The starting design is an antibody Fv against acylphosphatase from Bacillales. It sits with CDR-H1 and CDR-H2 against a target helix and the loop leading into it, while CDR-H3 and the VL loops gather around a neighbouring loop.

Target sequence: MNKRHHLIVEGKVQGVGFRYFTQEQAQHYGLAGWVRNLPDGTVELEAEGDDQQFDAFLEAIKTKNRFAKVEHIQHQIRDARNEEEGFTVKH

Starting design: VH: EVQLVQSGAEVKKPGESLKISCKGSGYSNINSFIGWVRQMPGKGLEWMGIIFLGDGATRYSPSFQGQVTISADKSITTAYLQWSSLKASDTAMYYCARIDVILNEDNPLLWGQGTLVTVSS VL: DIVMTQTPLSSPVTLGQPASISCRSSQSLLKNENIYGLSWLQQRPGQPPRLLIYEATNRFSGVPDRFSGSGAGTDFTLKISRVEAEDVGVYYCMQDLPLLATFGGGTKVEIK

The two are predicted to dock like this:
């Protein structure tokens, strides 16, 4: 069953290639949505797709970018929107 | 396969400008930093700075801040190292290196062949 | 800045004998859960550097098993169990824990 996840990612997550890494991982796991930098130094994203794929995606963005340090994630679950075909980096 | 190809050797005089290049091929560089490394004759390796190809963000080693400019053209997967006014002490081998945010067998630390820059009067 | 200190500066070795190269960092290179941001590079004469070991202990594909990496925290070692003529060159440790890496000063391995 598809769910939509809203995340605010806190830590050393800007200027370390995090948004583009997130996009690559979302594409790999077949998730739709978007990611962007916020002015306060955090990264905001929404990812929609299969729960098992999202769990793998979440683990990857928390741990696999060796230049990032993810310290905390605010996580909200929302109903699927089924409005996106891919995963984009917003500016 | 995946390669970094640097521009050819340069012989310059003090005060001249120079821009050398490092072109990636055989991969998308969206999750890659390109770093520049100096090796003075008979000396070790020194990181000069890095650039993220995805957004053009740069960081310089303190001793190189203000001494060179690192830039990129992501449409052709190319990073650049540039001097506005060369000095004799800039005589060195310059390497570029691809630094992926994931270091593993699929995303190795990859090195260019080097560009020899000779600056003499 | 993380300072990387290599010893020895030069390691002349008889063919077939072991070589051991030490690298010490000014601060821990631990990234998480026994993963260290420490690589070993080899630079043969006239060639660019190449990756030998990453994450302190992982031998890169195609690197002979006579090369091994060990260590933790701030102290790391590269061993060559039996030095061959093709192993002549300069070896560098490199930390890549923060985004901008730093190198050790290098260790020249040569045949005596």
């Amino acid at each position: 069953m598809n769910k939509r996840h809203h995340l605010i990612v806190e830590g050393k997550v800007q200027g370390v290639g995090f948004r583009y890494f997130t996009q690559e991982q979302a594409q790999h796991y077949g998730l739709a949505g978007w990611v962007r930098n916020l002015p306060d130094g955090t990264v905001e994203l929404e990812a929609e797709g299969d729960d098992q794929q999202f769990d793998a995606f979440l683990e990857a963005i928390k741990t696999k970018n060796r230049f990032a340090k993810v310290e905390h994630i605010q996580h909200q679950i929302r109903d699927a929107r089924n409005e996106e075909e891919g995963f984009t980096v917003k500016h | 396969e995946v390669q970094l190809v640097q521009s050819g050797a340069e012989v310059k005089k003090p005060g001249e400008s120079l821009k050398i290049s490092c072109k990636g091929s055989g991969y998308s560089n969206i999750n890659s930093f390109i770093g520049w490394v100096r090796q003075m004759p008979g000396k070790g390796l020194e990181w000069m700075g890095i650039i993220f190809l995805g957004d053009g963000a740069t960081r310089y080693s303190p001793s190189f801040q203000g001494q060179v400019t690192i830039s990129a053209d992501k449409s052709i997967t190319t990073a650049y190292l540039q001097w506005s006014s060369l000095k004799a002490s800039d005589t060195a081998m310059y390497y570029c290196a691809r630094i992926d945010v994931i270091l593993n067998e699929d995303n190795p630390l990859l090195w260019g062949q080097g560009t020899l820059v000779t600056v003499s009067s | 800045d993380i300072v990387m200190t290599q010893t020895p500066l030069s390691s002349p070795v008889t063919l077939g004998q072991p070589a051991s190269i030490s690298c010490r960092s000014s601060q821990s290179l631990l990234k998480n859960e026994n993963i260290y941001g420490l690589s070993w590079l080899q630079q043969r004469p006239g060639q660019p550097p190449r990756l030998l070991i990453y994450e302190a202990t992982n031998r890169f594909s195609g690197v002979p098993d006579r090369f091994s990496g060990s260590g933790a925290g701030t102290d790391f070692t590269l061993k060559i169990s039996r030095v061959e003529a093709e192993d002549v060159g300069v070896y560098y440790c490199m930390q890549d824990l923060p985004l901008l890496a730093t190198f050790g000063g290098g260790t020249k391995v040569e045949i005596k």

Every structure and outcome here is computed, not measured. Numbering runs sequentially along each chain. Binder residues are marked VH or VL, and unmarked residues belong to the target.

On the helix, VH Asp55 forms a salt bridge with Arg19, VH Phe52 rests against Tyr20, and VH Asn31 hydrogen-bonds to Glu24. In the neighbouring loop, Arg66 pairs with VL Asp96 and bonds to the CDR-H3 backbone, while Phe67 lies among VH Phe33, VH Ile99, VH Val101 and VL Leu99. Each step is compared with the parent, the best design so far.

Let's talk about VH L103I. It is predicted to hurt binding. The leucine lies against Arg66, but with isoleucine the Fv cannot be placed reliably. Branching next to the backbone may suit this stretch of CDR-H3 poorly. The parent stays.

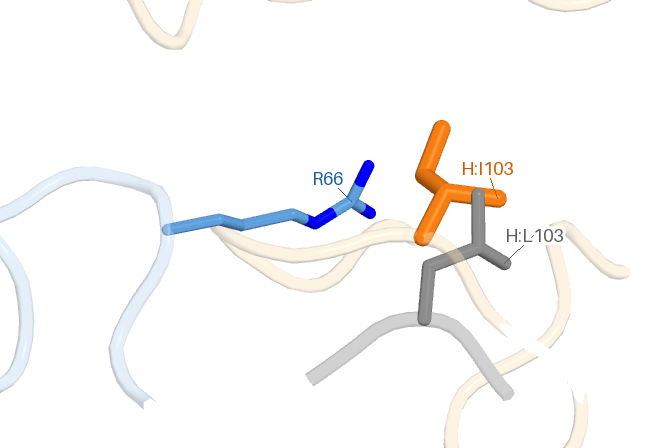
VH L103I overlaid on the parent's pose beside Arg66, with the old side chain gray, the new one orange and target residues blue. Dashes in these pictures mark polar contacts in a single prediction; the text goes by what most predictions agree on, which may be fewer bonds.

Predicted binding verdict, VH F33Y with VH D55T: worsened. In the parent, the phenylalanine touches Val16 and Phe67, and the aspartate pairs with Arg19. The variant has no dependable pose. A hydroxyl in a nonpolar spot or the loss of a charge could be responsible, and both changes are dropped.

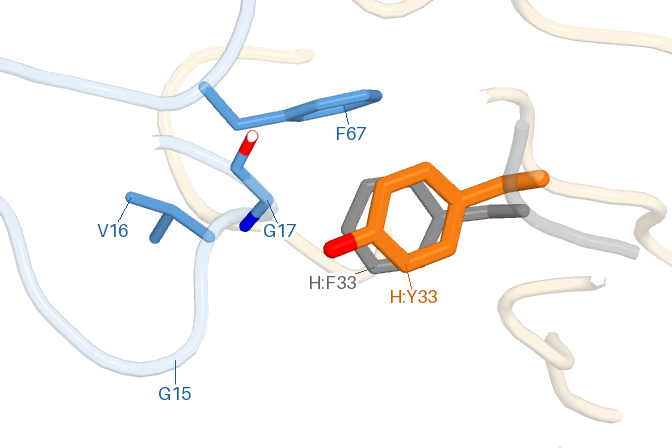
VH F33Y with Gly15, Val16, Gly17 and Phe67.

With VH I102V, VH L103W and VL L99Y, the modelled interaction is essentially undisturbed. Valine keeps the Phe21 contact and adds Lys64, tryptophan stays on Arg66, and tyrosine trades Phe67 for Lys12. VH position 103 can apparently take a large side chain, though gains and losses may cancel here. The parent stands.

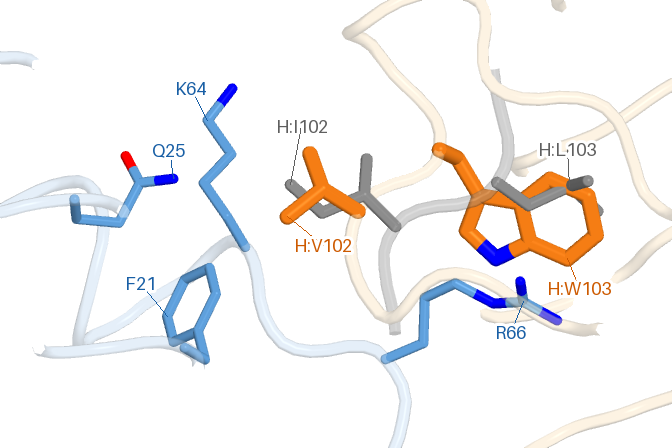
VH I102V and L103W with Phe21, Gln25, Lys64 and Arg66.

VH I99L — predicted call: no real difference. Either isomer gives Phe67 a nonpolar neighbour. Elsewhere, the hydrogen bond from VH Asn31 to Glu24 disappears without an evident net cost. Isoleucine stays.

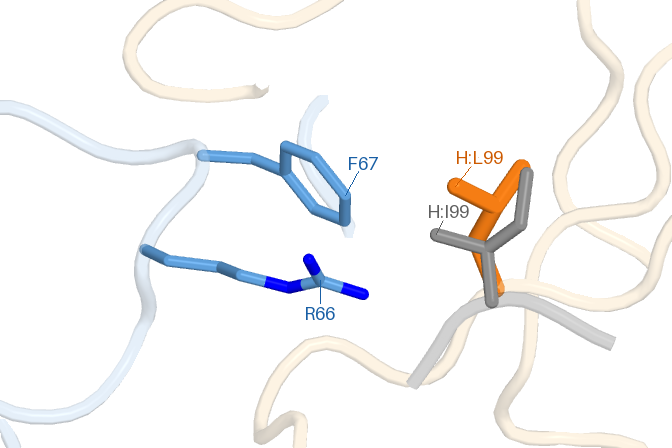
VH I99L with Arg66 and Phe67.

Let's talk about VL K31S and VL L99M. Together they are predicted to help binding. Serine gives up the lysine's packing and hydrogen bond with Arg66, while the backbone of VH Val101 gains a bond to that arginine. Methionine keeps the Phe67 contact and also reaches Val16, plausibly because it is longer and more flexible than leucine. This step cannot divide the credit, and both changes enter the parent.

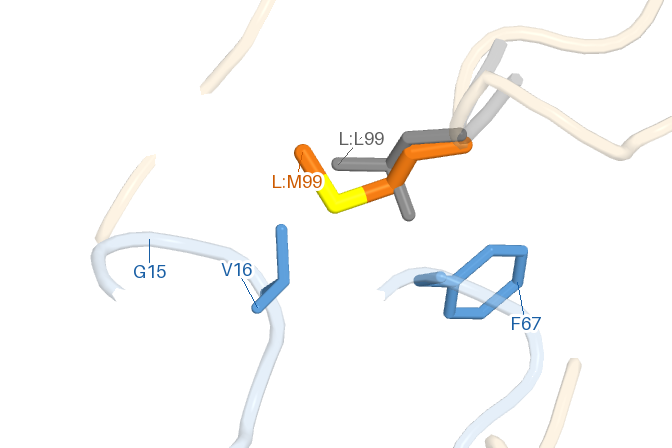
VL L99M with Gly15, Val16 and Phe67.

Computed binding verdict, VH D55M, VH R59Q and VL E33A: worsened. Methionine leans on Tyr20 but cannot replace the salt bridge to Arg19. Glutamine removes a positive charge near Lys12, and alanine touches Thr63 as the glutamate did. The lost salt bridge is the likeliest cause, consistent with the earlier step containing VH D55T, though neither step isolates it. Nothing is kept.

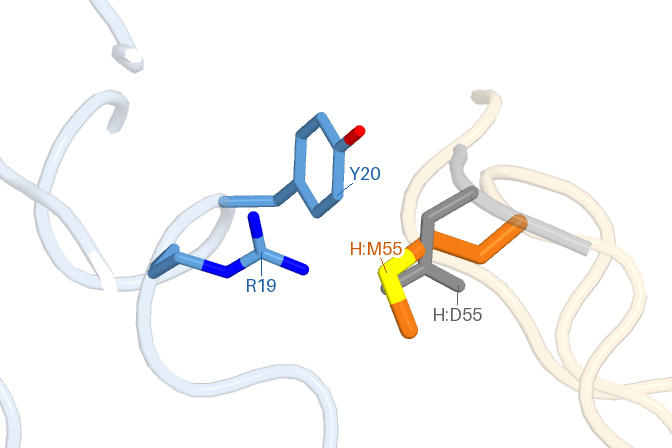
VH D55M with Arg19 and Tyr20.

Due to VH V101L and VH I102E, the predicted interaction is undermined. The valine fits against Phe21, Asn65 and Phe67 while its backbone bonds to Arg66, and the isoleucine touches Phe21 and Lys64. No trustworthy placement emerges for the variant. Leucine may crowd the target loop, or glutamate may sit poorly beside the ring of Phe21. The parent is retained.

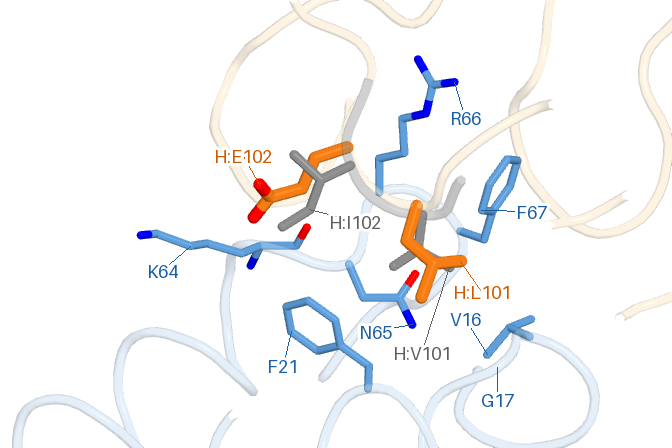
VH V101L and I102E with Phe21 and the loop from Lys64 to Phe67.

VH V101G, VH E105A and VL E33N — predicted call: better. Glycine sheds the valine's packing but keeps the main-chain pairing with Arg66. VH position 105 has no lasting target contact before or after, while the asparagine adds a hydrogen bond to the Thr63 backbone.

Nearby, VH Leu103 gains a backbone-to-backbone bond with Lys64, VH Ile99 reaches Arg66 and VH Ile30 meets Glu24, although VH Asn31 leaves Tyr20. Glycine may let CDR-H3 settle closer along the target loop, but no change is tested alone. All three carry forward.

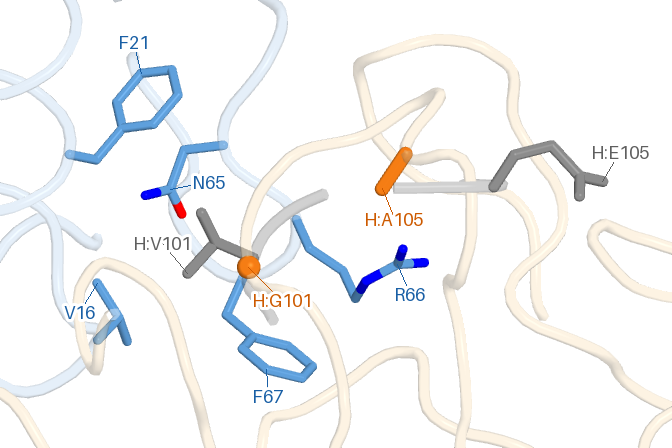
VH V101G and E105A with Val16, Phe21, Asn65, Arg66 and Phe67.

Let's talk about VL P98E. It is expected to help binding. Proline and glutamate both merely graze Phe67, so the contacts do not explain the gain. Freeing CDR-L3 from the proline ring is one possibility. The glutamate joins the parent.

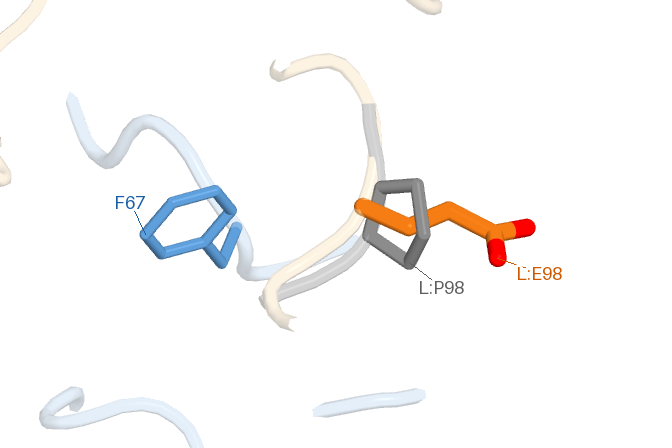
VL P98E with Phe67.

Modelled binding verdict, VH D100I: steady. This position bonds to Arg66 through its backbone, which isoleucine does too. That probably explains why so different a side chain matters little. Aspartate stays.

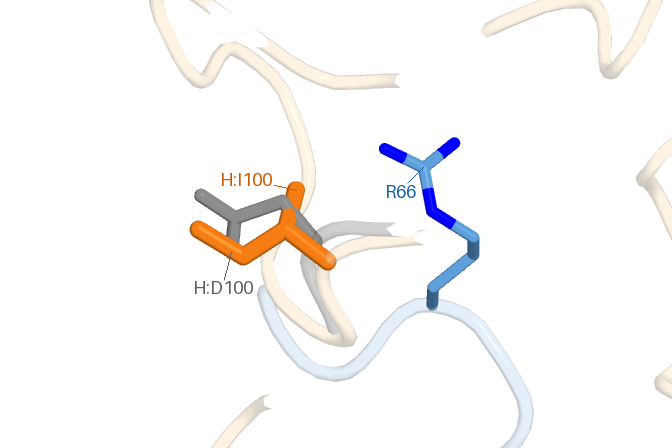
VH D100I with Arg66.

With VH I99L, VH L103P and VL D96T, the computed interaction is undermined. The new leucine keeps Arg66 but loses Phe67. Proline, which has no amide hydrogen to donate, loses the backbone bond to Lys64 and touches only Arg66. Threonine replaces the Arg66 salt bridge with glancing contacts. Since VH I99L was neutral in an earlier parent, the lost polar interactions are the stronger suspects. All three are discarded.

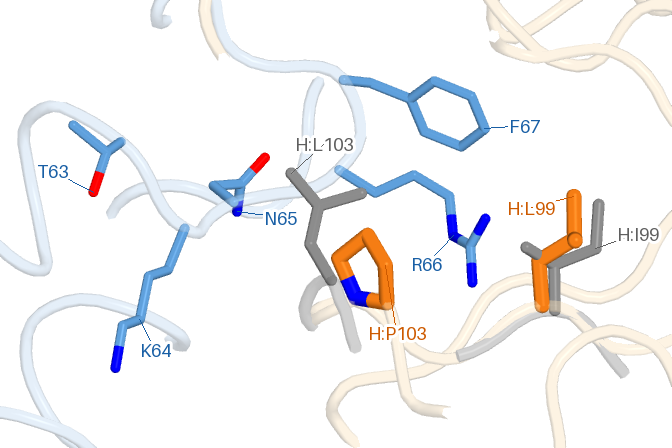
VH L103P and I99L with the stretch from Thr63 to Phe67.

VH I30T — computed call: about the same. Isoleucine rests on Tyr20, whereas the smaller threonine only brushes Tyr20 and Glu24. This packing seems to contribute little, and the parent is unchanged.

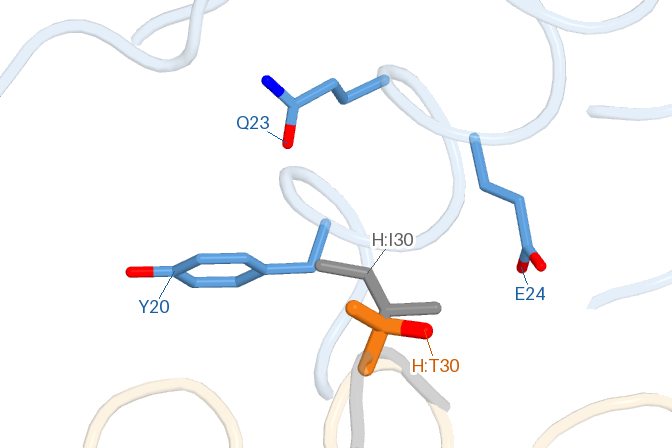
VH I30T with Tyr20, Gln23 and Glu24.

Let's talk about VL E98M and VL M99L. They are predicted to hurt binding. VL position 98 remains peripheral, skimming Lys12 and Phe67. Leucine holds Phe67 but no longer reaches Val16, and VH Arg59 loses a hydrogen bond to the Gly15 backbone. This fits a useful role for the Val16 contact, although removing the glutamate may also matter. Neither change is kept.

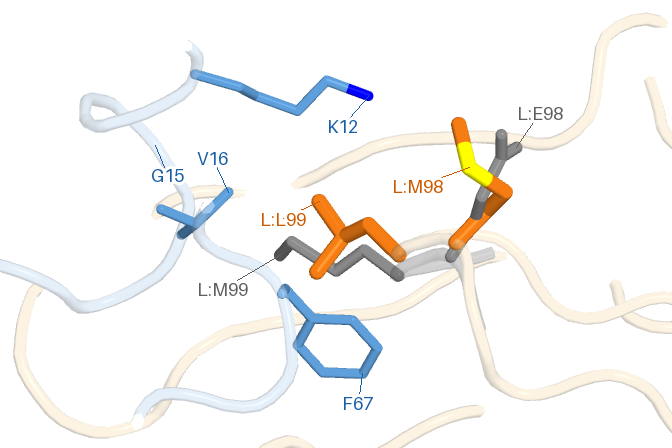
VL M99L and E98M with Lys12, Gly15, Val16 and Phe67.

Predicted binding verdict, VH I102L: steady. Leucine preserves the Phe21 contact and adds Lys64, much as valine did. The site seems to accept several aliphatic shapes, and isoleucine remains.

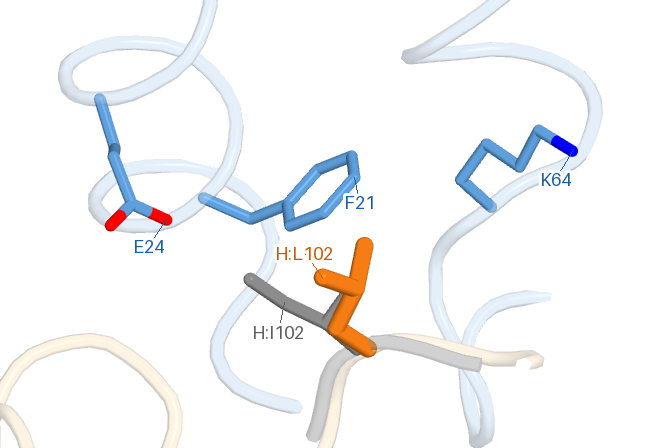
VH I102L with Phe21, Glu24 and Lys64.

Due to VL M99F, the modelled interaction is undermined. Phenylalanine touches Val16 and Phe67 just as methionine does, and the backbone of VL Leu97 even gains a bond to Lys69, so the contacts leave the decline unexplained. A rigid ring may fit less comfortably than a flexible chain. Methionine stays.

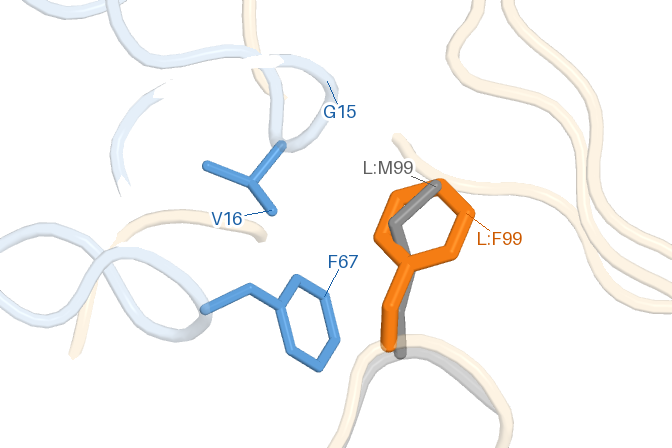
VL M99F with Gly15, Val16 and Phe67.

The best design overall carries VH V101G and E105A with VL K31S, E33N, P98E and L99M. Its predicted binding is far better than that of the starting design, and confidence in its modelled interface is moderate.

Final design: VH: EVQLVQSGAEVKKPGESLKISCKGSGYSNINSFIGWVRQMPGKGLEWMGIIFLGDGATRYSPSFQGQVTISADKSITTAYLQWSSLKASDTAMYYCARIDGILNADNPLLWGQGTLVTVSS VL: DIVMTQTPLSSPVTLGQPASISCRSSQSLLSNNNIYGLSWLQQRPGQPPRLLIYEATNRFSGVPDRFSGSGAGTDFTLKISRVEAEDVGVYYCMQDLEMLATFGGGTKVEIK

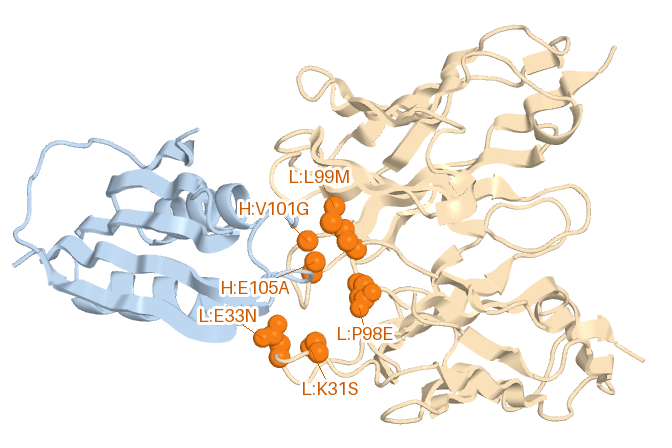
The final complex, with the target pale blue, the binder pale orange and side chains that differ from the start as orange spheres.

The predictions favor a binder that follows the target backbone from Thr63 to Arg66, with hydrogen bonds from the side chain of VL Asn33 and the main chain of VH positions 100, 101 and 103. The best arrangement has a tiny residue, glycine, at VH 101 and leucine at VH 103. They also favor acidic side chains at VH 55 and VL 96, facing Arg19 and Arg66, and nonpolar cover elsewhere: VH Phe33 and a flexible VL Met99 on Val16 and Phe67, VH Phe52 on Tyr20, and aliphatic residues at VH 99 and VH 102 for Phe67 and Phe21. Glutamate is preferred to proline at VL 98 for unclear reasons, while VH 30 and VH 100 tolerate the changes tried.

The predictions argue directly against isoleucine at VH 103 and phenylalanine at VL 99. With less certainty, because these changes came in groups, they discourage removing either salt bridge or placing tyrosine at VH 33, leucine at VH 101, glutamate at VH 102 or proline at VH 103.